The target, a heme-binding protein from Opitutaceae: MPGYPPPHVVESAPTVPVPSPLVAEPPGARLLAEIARLMPRFLRHPVDRRQSGGNAAALVIAPTGEVHGRIFGRDAARGQWCWGIAHRKVTQVWRTGYATGRFEELVYAGKLDEGTFGVNRPDFIGWEGGVPLEDTAGRLYAAAFSGFRGVKDVEIITRAAPVAGLRVRQTD

The starting design, an 82-residue minibinder: MYRAIALLEFDSPYRAFRTVADVEEGHPDGLLSPESKITAEQLSPLRVRVTLDSPDPGELDAFAQFYRDDGGAKRFTLTIES

Predicted complex (target, then binder):
């Protein structure tokens, strides 16, 4: 039927869509996006480029238990290796609240007992690159990166964190 | 075959220990080809010797840069043998 609306119908302008996807991105996803943006800068260092071949992995566990992760680079086997290491790092940060490396240092010094945290071989990892982050409410986001030298695995996380609204959590 | 020897002095026994443990655990991985051999020896509580045998001069350069720049040593000395 060719019925038409009443002649006095005023079409309102379409509701402006809320651009919420850009504003509502979870901090874990924002962290990974910023890490990805930083990757080319970090790959300028010849040692990190040679060691990684452009391959790396990053993982974040949010206080809700939500997990965000990304594998970088074109070599699937190397990426899967980096993922396995990043997973060990992030899990240890989640369980302990300490950065990887620092946790082992404290265990080595007799200041912590790994058994208290339930961290046992072969899951225990002494390699740097696991970093405890927190939001403005002090909630833990465990983050990890693997693919570069240990100090650079840490640095790419700590540089990305402020863009995601996160900061390195103070632990002692 | 080329050989590089890094003599590293740390300000912490933990850093010396971790340096040796890294090599024994295959870290840094991906820096070296399968033909290369890397070993580490703790000479004292604060001192470590890391030795690389490699067919590739580019690996010796990467090895040197790794331990010079980010190995965490207070003092770094490199010897190259051909």
């Amino acid at each position: 039927m060719p019925g038409y609306p009443p002649p006095h119908v005023v079409e309102s302008a379409p509701t402006v869509p809320v651009p919420s996807p850009l504003v509502a991105e979870p901090p874990g996803a924002r962290l990974l996006a910023e890490i990805a943006r930083l990757m080319p800068r970090f790959l300028r260092h010849p040692v990190d480029r040679r060691q990684s071949g452009g391959n790396a992995a990053a993982l974040v566990i949010a206080p809700t238990g939500e997990v965000h992760g990304r594998i970088f680079g074109r070599d699937a086997a190397r990426g899967q290796w980096c993922w396995g290491i990043a997973h060990r790092k992030v899990t240890q940060v989640w369980r302990t609240g300490y950065a990887t490396g620092r946790f082992e240092e404290l265990v080595y010094a007799g200041k912590l007992d790994e058994g208290t945290f339930g961290v046992n071989r072969p899951d225990f990892i002494g390699w740097e690159g696991g970093v405890p982050l927190e939001d403005t409410a002090g909630r833990l986001y465990a983050a990890a990166f693997s693919g570069f030298r240990g100090v650079k695995d840490v640095e790419i996380i700590t540089r990305a964190a402020p863009v995601a609204g996160l900061r390195v959590r103070q632990t002692d | 075959m080329y050989r590089a020897i890094a003599l590293l002095e740390f300000d912490s026994p933990y850093r010396a220990f971790r340096t040796v443990a890294d090599v024994e655990e295959g870290h840094p991985d991906g820096l070296l080809s399968p033909e290369s051999k890397i070993t580490a020896e703790q000479l004292s509580p604060l001192r470590v010797r890391v030795t690389l045998d490699s067919p590739d001069p580019g690996e010796l350069d990467a090895f040197a840069q790794f331990y010079r720049d980010d190995g965490g040593a207070k003092r770094f000395t490199l010897t190259i043998e051909s």

The site on the target comprised helical stretches around V47 and R50, E104 and Y108, and G150 to K152, together with loops bearing W127 and R149. The binder faced it with three helices. Each round mutated the incumbent, meaning the best design so far, and was judged against it. All structures and binding outcomes here were computed, and none was measured.

The first round, A62L in binder helix 3, increased predicted affinity. Alanine had only grazed target V47 and R50, whereas leucine packed against R50. Binder L31 also gained contact with target V47, although binder D56 lost its salt bridge to R50. The larger nonpolar side chain probably filled space that alanine had left open, and this variant became the incumbent.

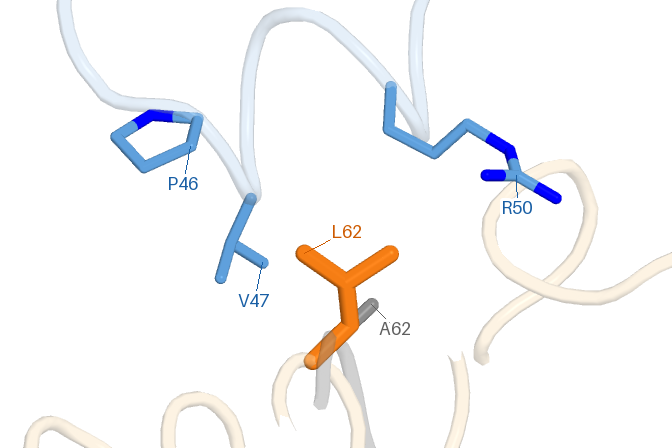
A62L beside target P46, V47 and R50, with the old side chain in gray, the new one in orange and target residues in blue. The close-ups each come from a single predicted structure, whose polar contacts are dashed; only those that persist from model to model count as bonds in the text.

G30E, in helix 2, was predicted to impair binding. Glycine had made little contact, and glutamate packed against target Q51 and R78 and formed a salt bridge with R78. However, binder D29 lost its own bridge to that arginine, so the new charge may simply have displaced an existing partner. G30 stayed.

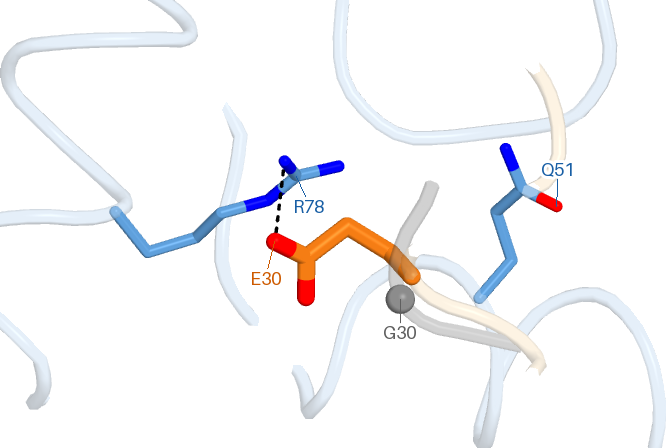
G30E with target Q51 and R78.

With Y14S, in helix 1, predicted affinity fell sharply. Tyrosine had hydrogen-bonded to target E104 and the backbone of G101 while lying against E104, E105 and Y108. The serine variant could not be placed reliably on the target. Serine keeps a hydroxyl but lacks the ring's reach and surface, which probably explained the loss. Y14 was retained.

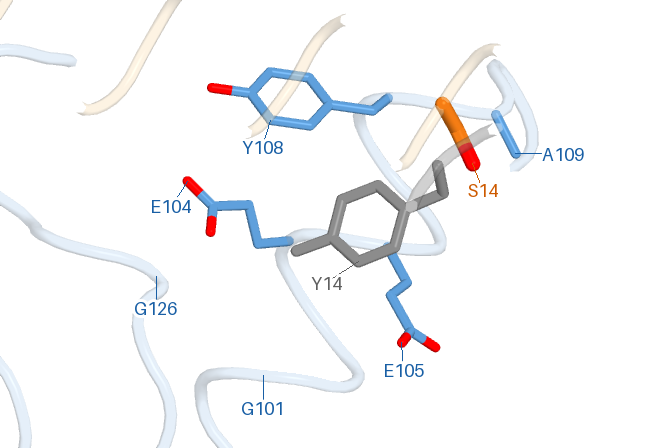
Y14S among target G101, E104, E105, Y108, A109 and G126.

The helix 2 pair H27E+P28Q was predicted to improve binding. In the incumbent, both residues had only brushed target Q51. E27 made a backbone hydrogen bond to Q51 and packed against target W127, while Q28 remained peripheral and binder D29 lost its salt bridge to target R78. The new contacts lay at position 27, but this round could not divide the credit. Both mutations were carried forward.

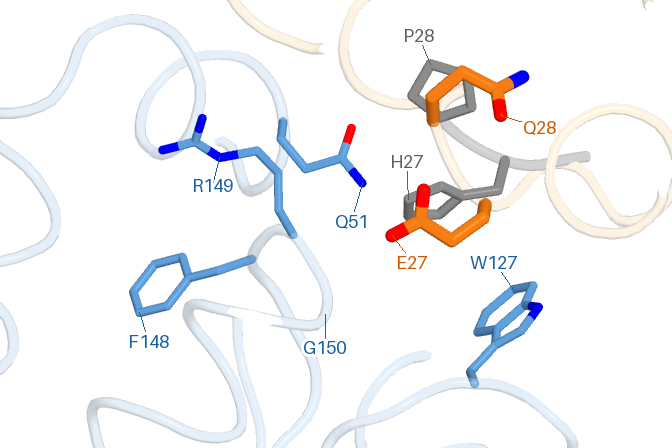
H27E+P28Q near target Q51, W127, F148, R149 and G150.

R18N, in helix 1, was expected to give a much weaker binder. Arginine had formed a salt bridge with target E104 and rested against G126, and the variant yielded no dependable model of the complex. Short, neutral asparagine presumably could replace neither the charge nor the reach. The incumbent stood.

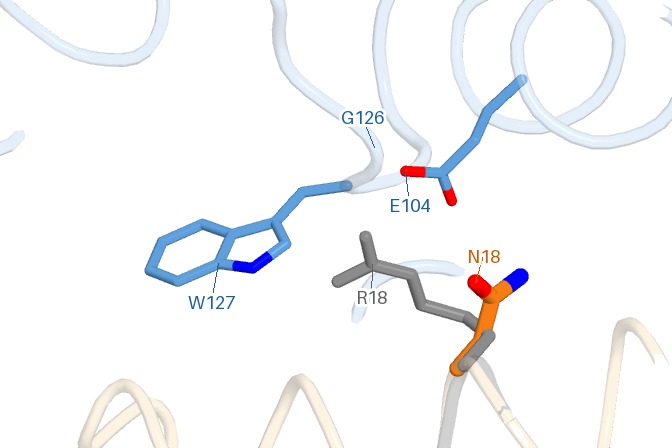
R18N, with the variant overlaid on the earlier design's pose, beside target E104, G126 and W127.

Predicted affinity decreased with L31R+F66L, spanning helices 2 and 3. R31 still packed against target V47 and R50 and added packing and a hydrogen bond with Q51, but lost leucine's backbone hydrogen bond to R50. L66 kept phenylalanine's contact with target R149 but not V47, and binder D70 lost contact with target V151. Either mutation could have been responsible, and neither was kept.

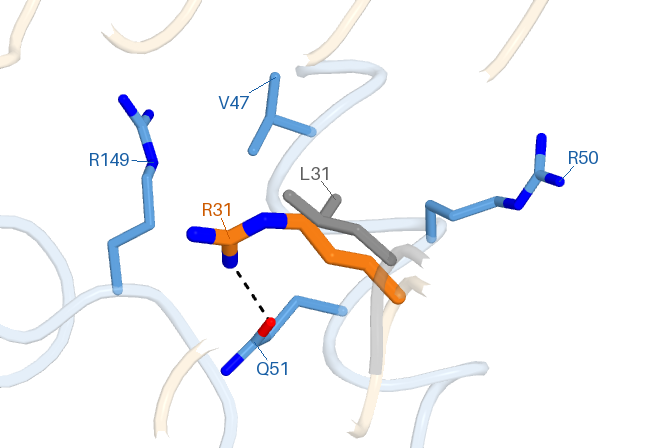
L31R with target V47, R50, Q51 and R149.

L31F alone was predicted to diminish binding. The ring lay against target R50 and Q51, but the V47 packing and the backbone hydrogen bond to R50 disappeared. A restored salt bridge from binder D56 to R50 did not make up the difference. Leucine's branched shape seemed to suit this surface better, and it stayed.

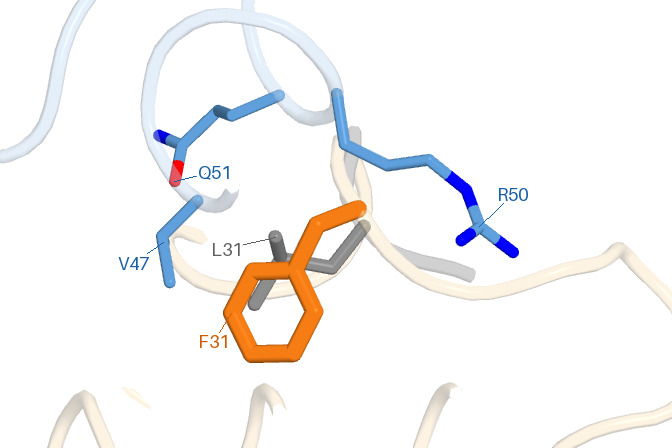
L31F beside target V47, R50 and Q51.

With F66A, in helix 3, predicted affinity rose. Phenylalanine had touched target V47 and R149, and alanine retained only V47. R149 changed partners, leaving binder D70 to form a salt bridge with binder E27 and pack against E27 and Q28. Removing the ring may have freed the arginine to reach helix 2, an example of how a smaller residue can help its neighbors. This variant became the incumbent.

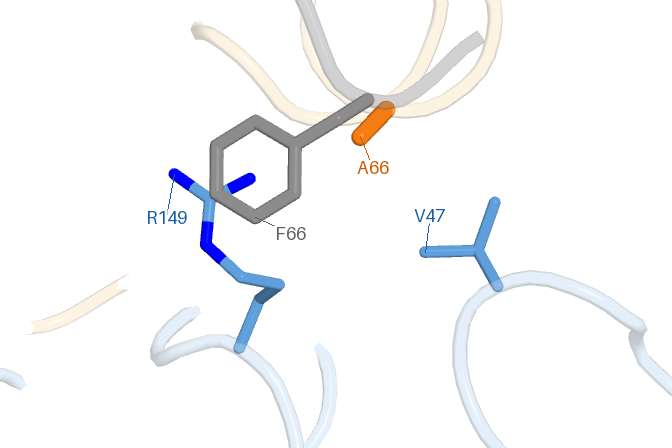
F66A with target V47 and R149.

Q65A, also in helix 3, left predicted affinity essentially unchanged. Glutamine had packed against target V47, which alanine scarcely reached. That contact apparently contributed little, and with no gain to show, the mutation was not adopted.

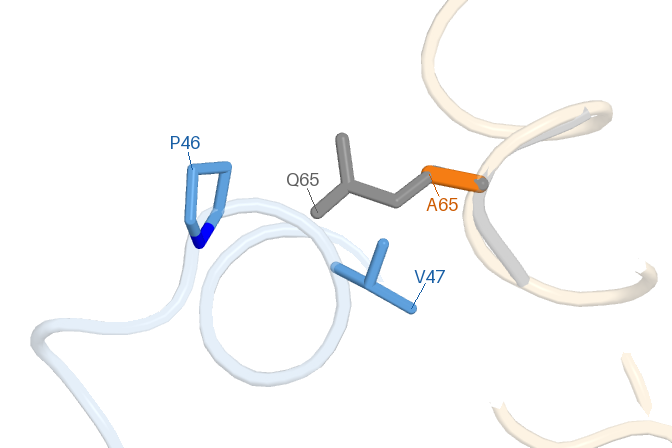
Q65A next to target P46 and V47.

F17I, in helix 1, made no appreciable difference to predicted binding. Both side chains packed against target Y108, suggesting that this contact needed nonpolar surface but not necessarily an aromatic ring. The incumbent kept F17.

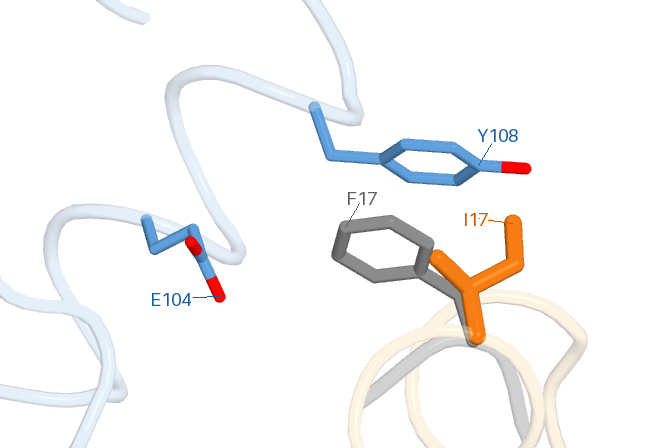
F17I with target E104 and Y108.

R18T was predicted to impair binding severely. As with asparagine, no reliable placement emerged, so there were no new contacts to interpret. A second short, neutral replacement strengthened the inference that arginine's salt bridge to target E104 mattered. R18 remained.

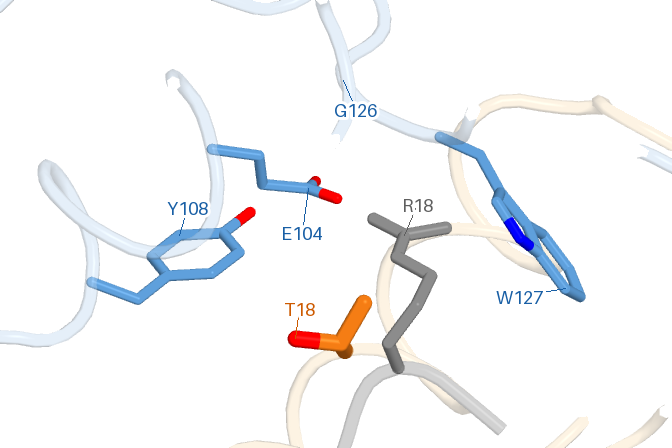
R18T among target E104, Y108, G126 and W127.

E27I, in helix 2, lowered predicted affinity. Isoleucine preserved the backbone hydrogen bond to target Q51 and the packing against W127, but gave up glutamate's salt bridge to R149 and hydrogen bond to the G150 backbone. Binder Q28 also lost contact with R149, and binder G30 its hydrogen bond to Q51. Nonpolar packing seemed insufficient here, and E27 stayed.

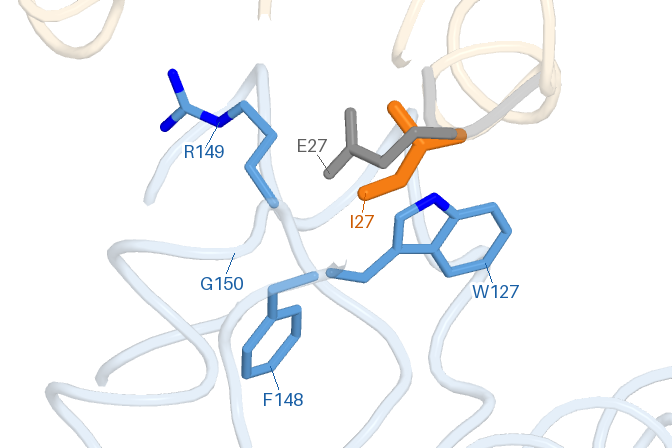
E27I beside target W127, F148, R149 and G150.

The L31Q variant was expected to be a weaker binder. Glutamine still packed against target R50 and Q51 but no longer against V47, and binder positions 30 and 31 both lost backbone hydrogen bonds to Q51. A polar amide was probably a poorer match for the valine, and the variant was set aside.

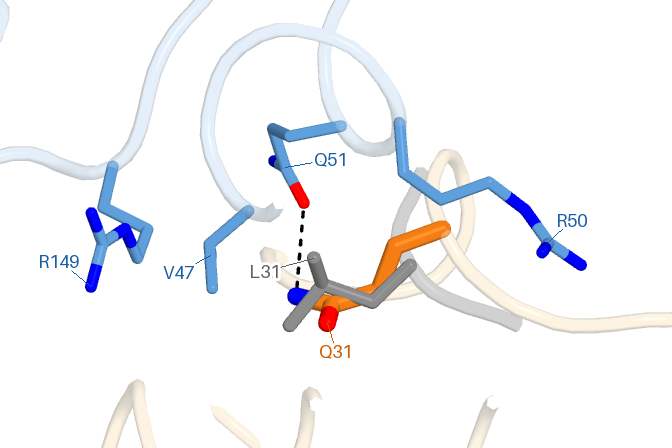
L31Q with target V47, R50, Q51 and R149.

R18K+L31F was predicted to diminish binding. Lysine kept the salt bridge to target E104 and hydrogen-bonded to the G126 backbone, while phenylalanine this time kept leucine's contacts and added target R149. Binder R15 and Q28 gained polar contacts, but binder E27 lost its hold on target R149 and G150. That loss may have outweighed the gains, though lysine's own effect was not isolated. The incumbent was unchanged.

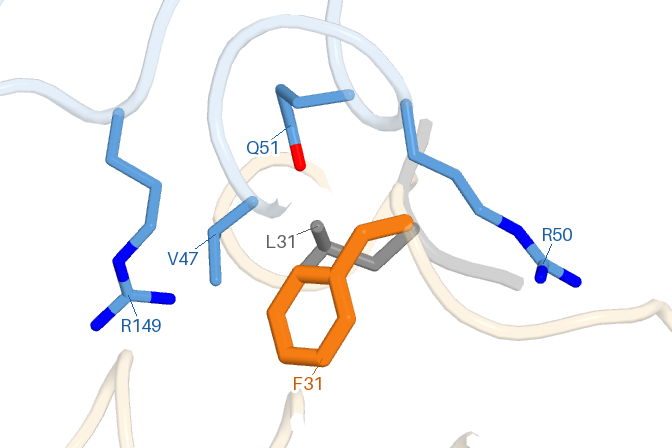
L31F, from the R18K+L31F pair, with target V47, R50, Q51 and R149.

Predicted affinity fell with E27W. Tryptophan packed against target W127 and R149 but lost the salt bridge to R149 and the hydrogen bond to G150. R149 paired with binder D70 again, and binder G30 and L31 lost backbone hydrogen bonds to target Q51. As with isoleucine, bulk apparently could not replace the carboxylate, so E27 was kept.

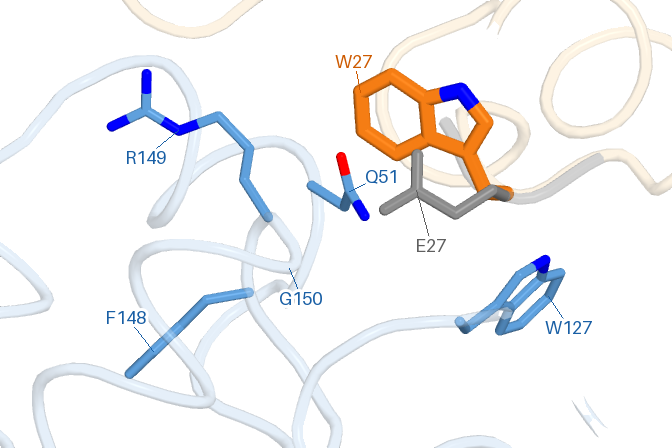
E27W among target Q51, W127, F148, R149 and G150.

L62V, in helix 3, was predicted to bind about as well as the incumbent. Valine lost leucine's contact with target P46 but kept V47 and R50, while R50 gained a salt bridge with binder D56 and packing with binder E59. A smaller branched side chain seemed adequate but offered no advantage, and L62 remained.

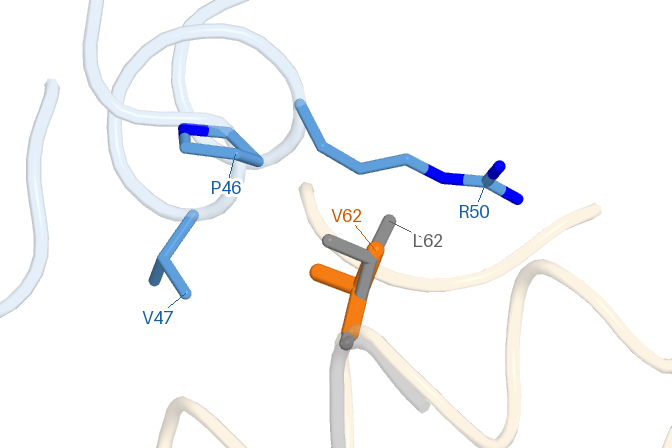
L62V beside target P46, V47 and R50.

L31N+L62A caused a large decrease in predicted affinity. N31 hydrogen-bonded to target R78 and the Q51 backbone but left V47 and R50, and A62 packed only against R50. Binder E27 and Q28 also lost their contacts with target R149. Withdrawing both leucines from V47 plausibly undid a shared nonpolar patch, although their separate costs were unresolved. The pair was discarded.

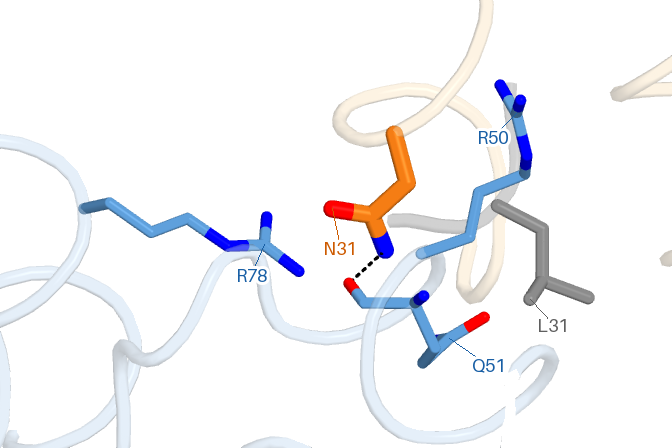
L31N, with the old binder overlaid on the new pose, near target R50, Q51 and R78.

The best design overall carried H27E+P28Q+A62L+F66A and was expected to be a far stronger binder than the start, with a confidently modelled interface.

Its sequence: MYRAIALLEFDSPYRAFRTVADVEEGEQDGLLSPESKITAEQLSPLRVRVTLDSPDPGELDLFAQAYRDDGGAKRFTLTIES

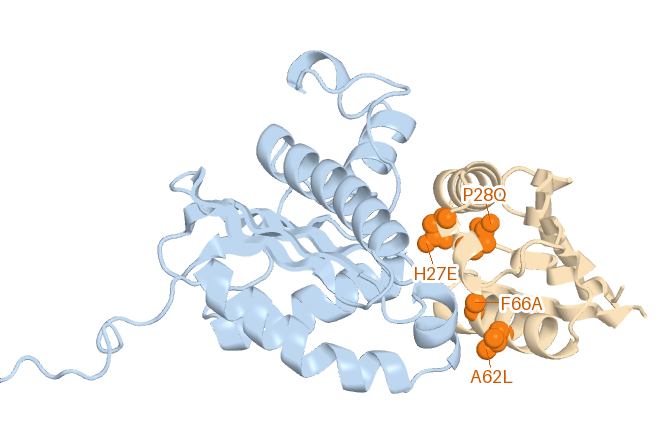
The whole final complex, with the target in pale blue, the binder in pale orange and the side chains changed by H27E+P28Q+A62L+F66A as orange spheres.

Taken together, the predictions favored a binder that held this target in three places. On helix 1, they favored tyrosine at 14, to hydrogen-bond and pack around target E104, and arginine at 18, to pair with the same glutamate. On helix 2, they favored glutamate at 27, facing target W127, R149 and G150, together with a small residue at 66 on helix 3 that appeared to leave R149 available. Over target V47 and R50, they favored leucine at binder position 31 and a branched nonpolar residue, leucine or valine, at 62. Binder positions 17 and 65 were more forgiving, accepting isoleucine and alanine respectively.

The predictions weighed most heavily against short polar residues at binder positions 14 and 18, and against replacing both leucines with smaller residues at once. They also disfavored hydrophobic replacements at 27, glutamate in place of glycine at 30, and polar or aromatic side chains at 31.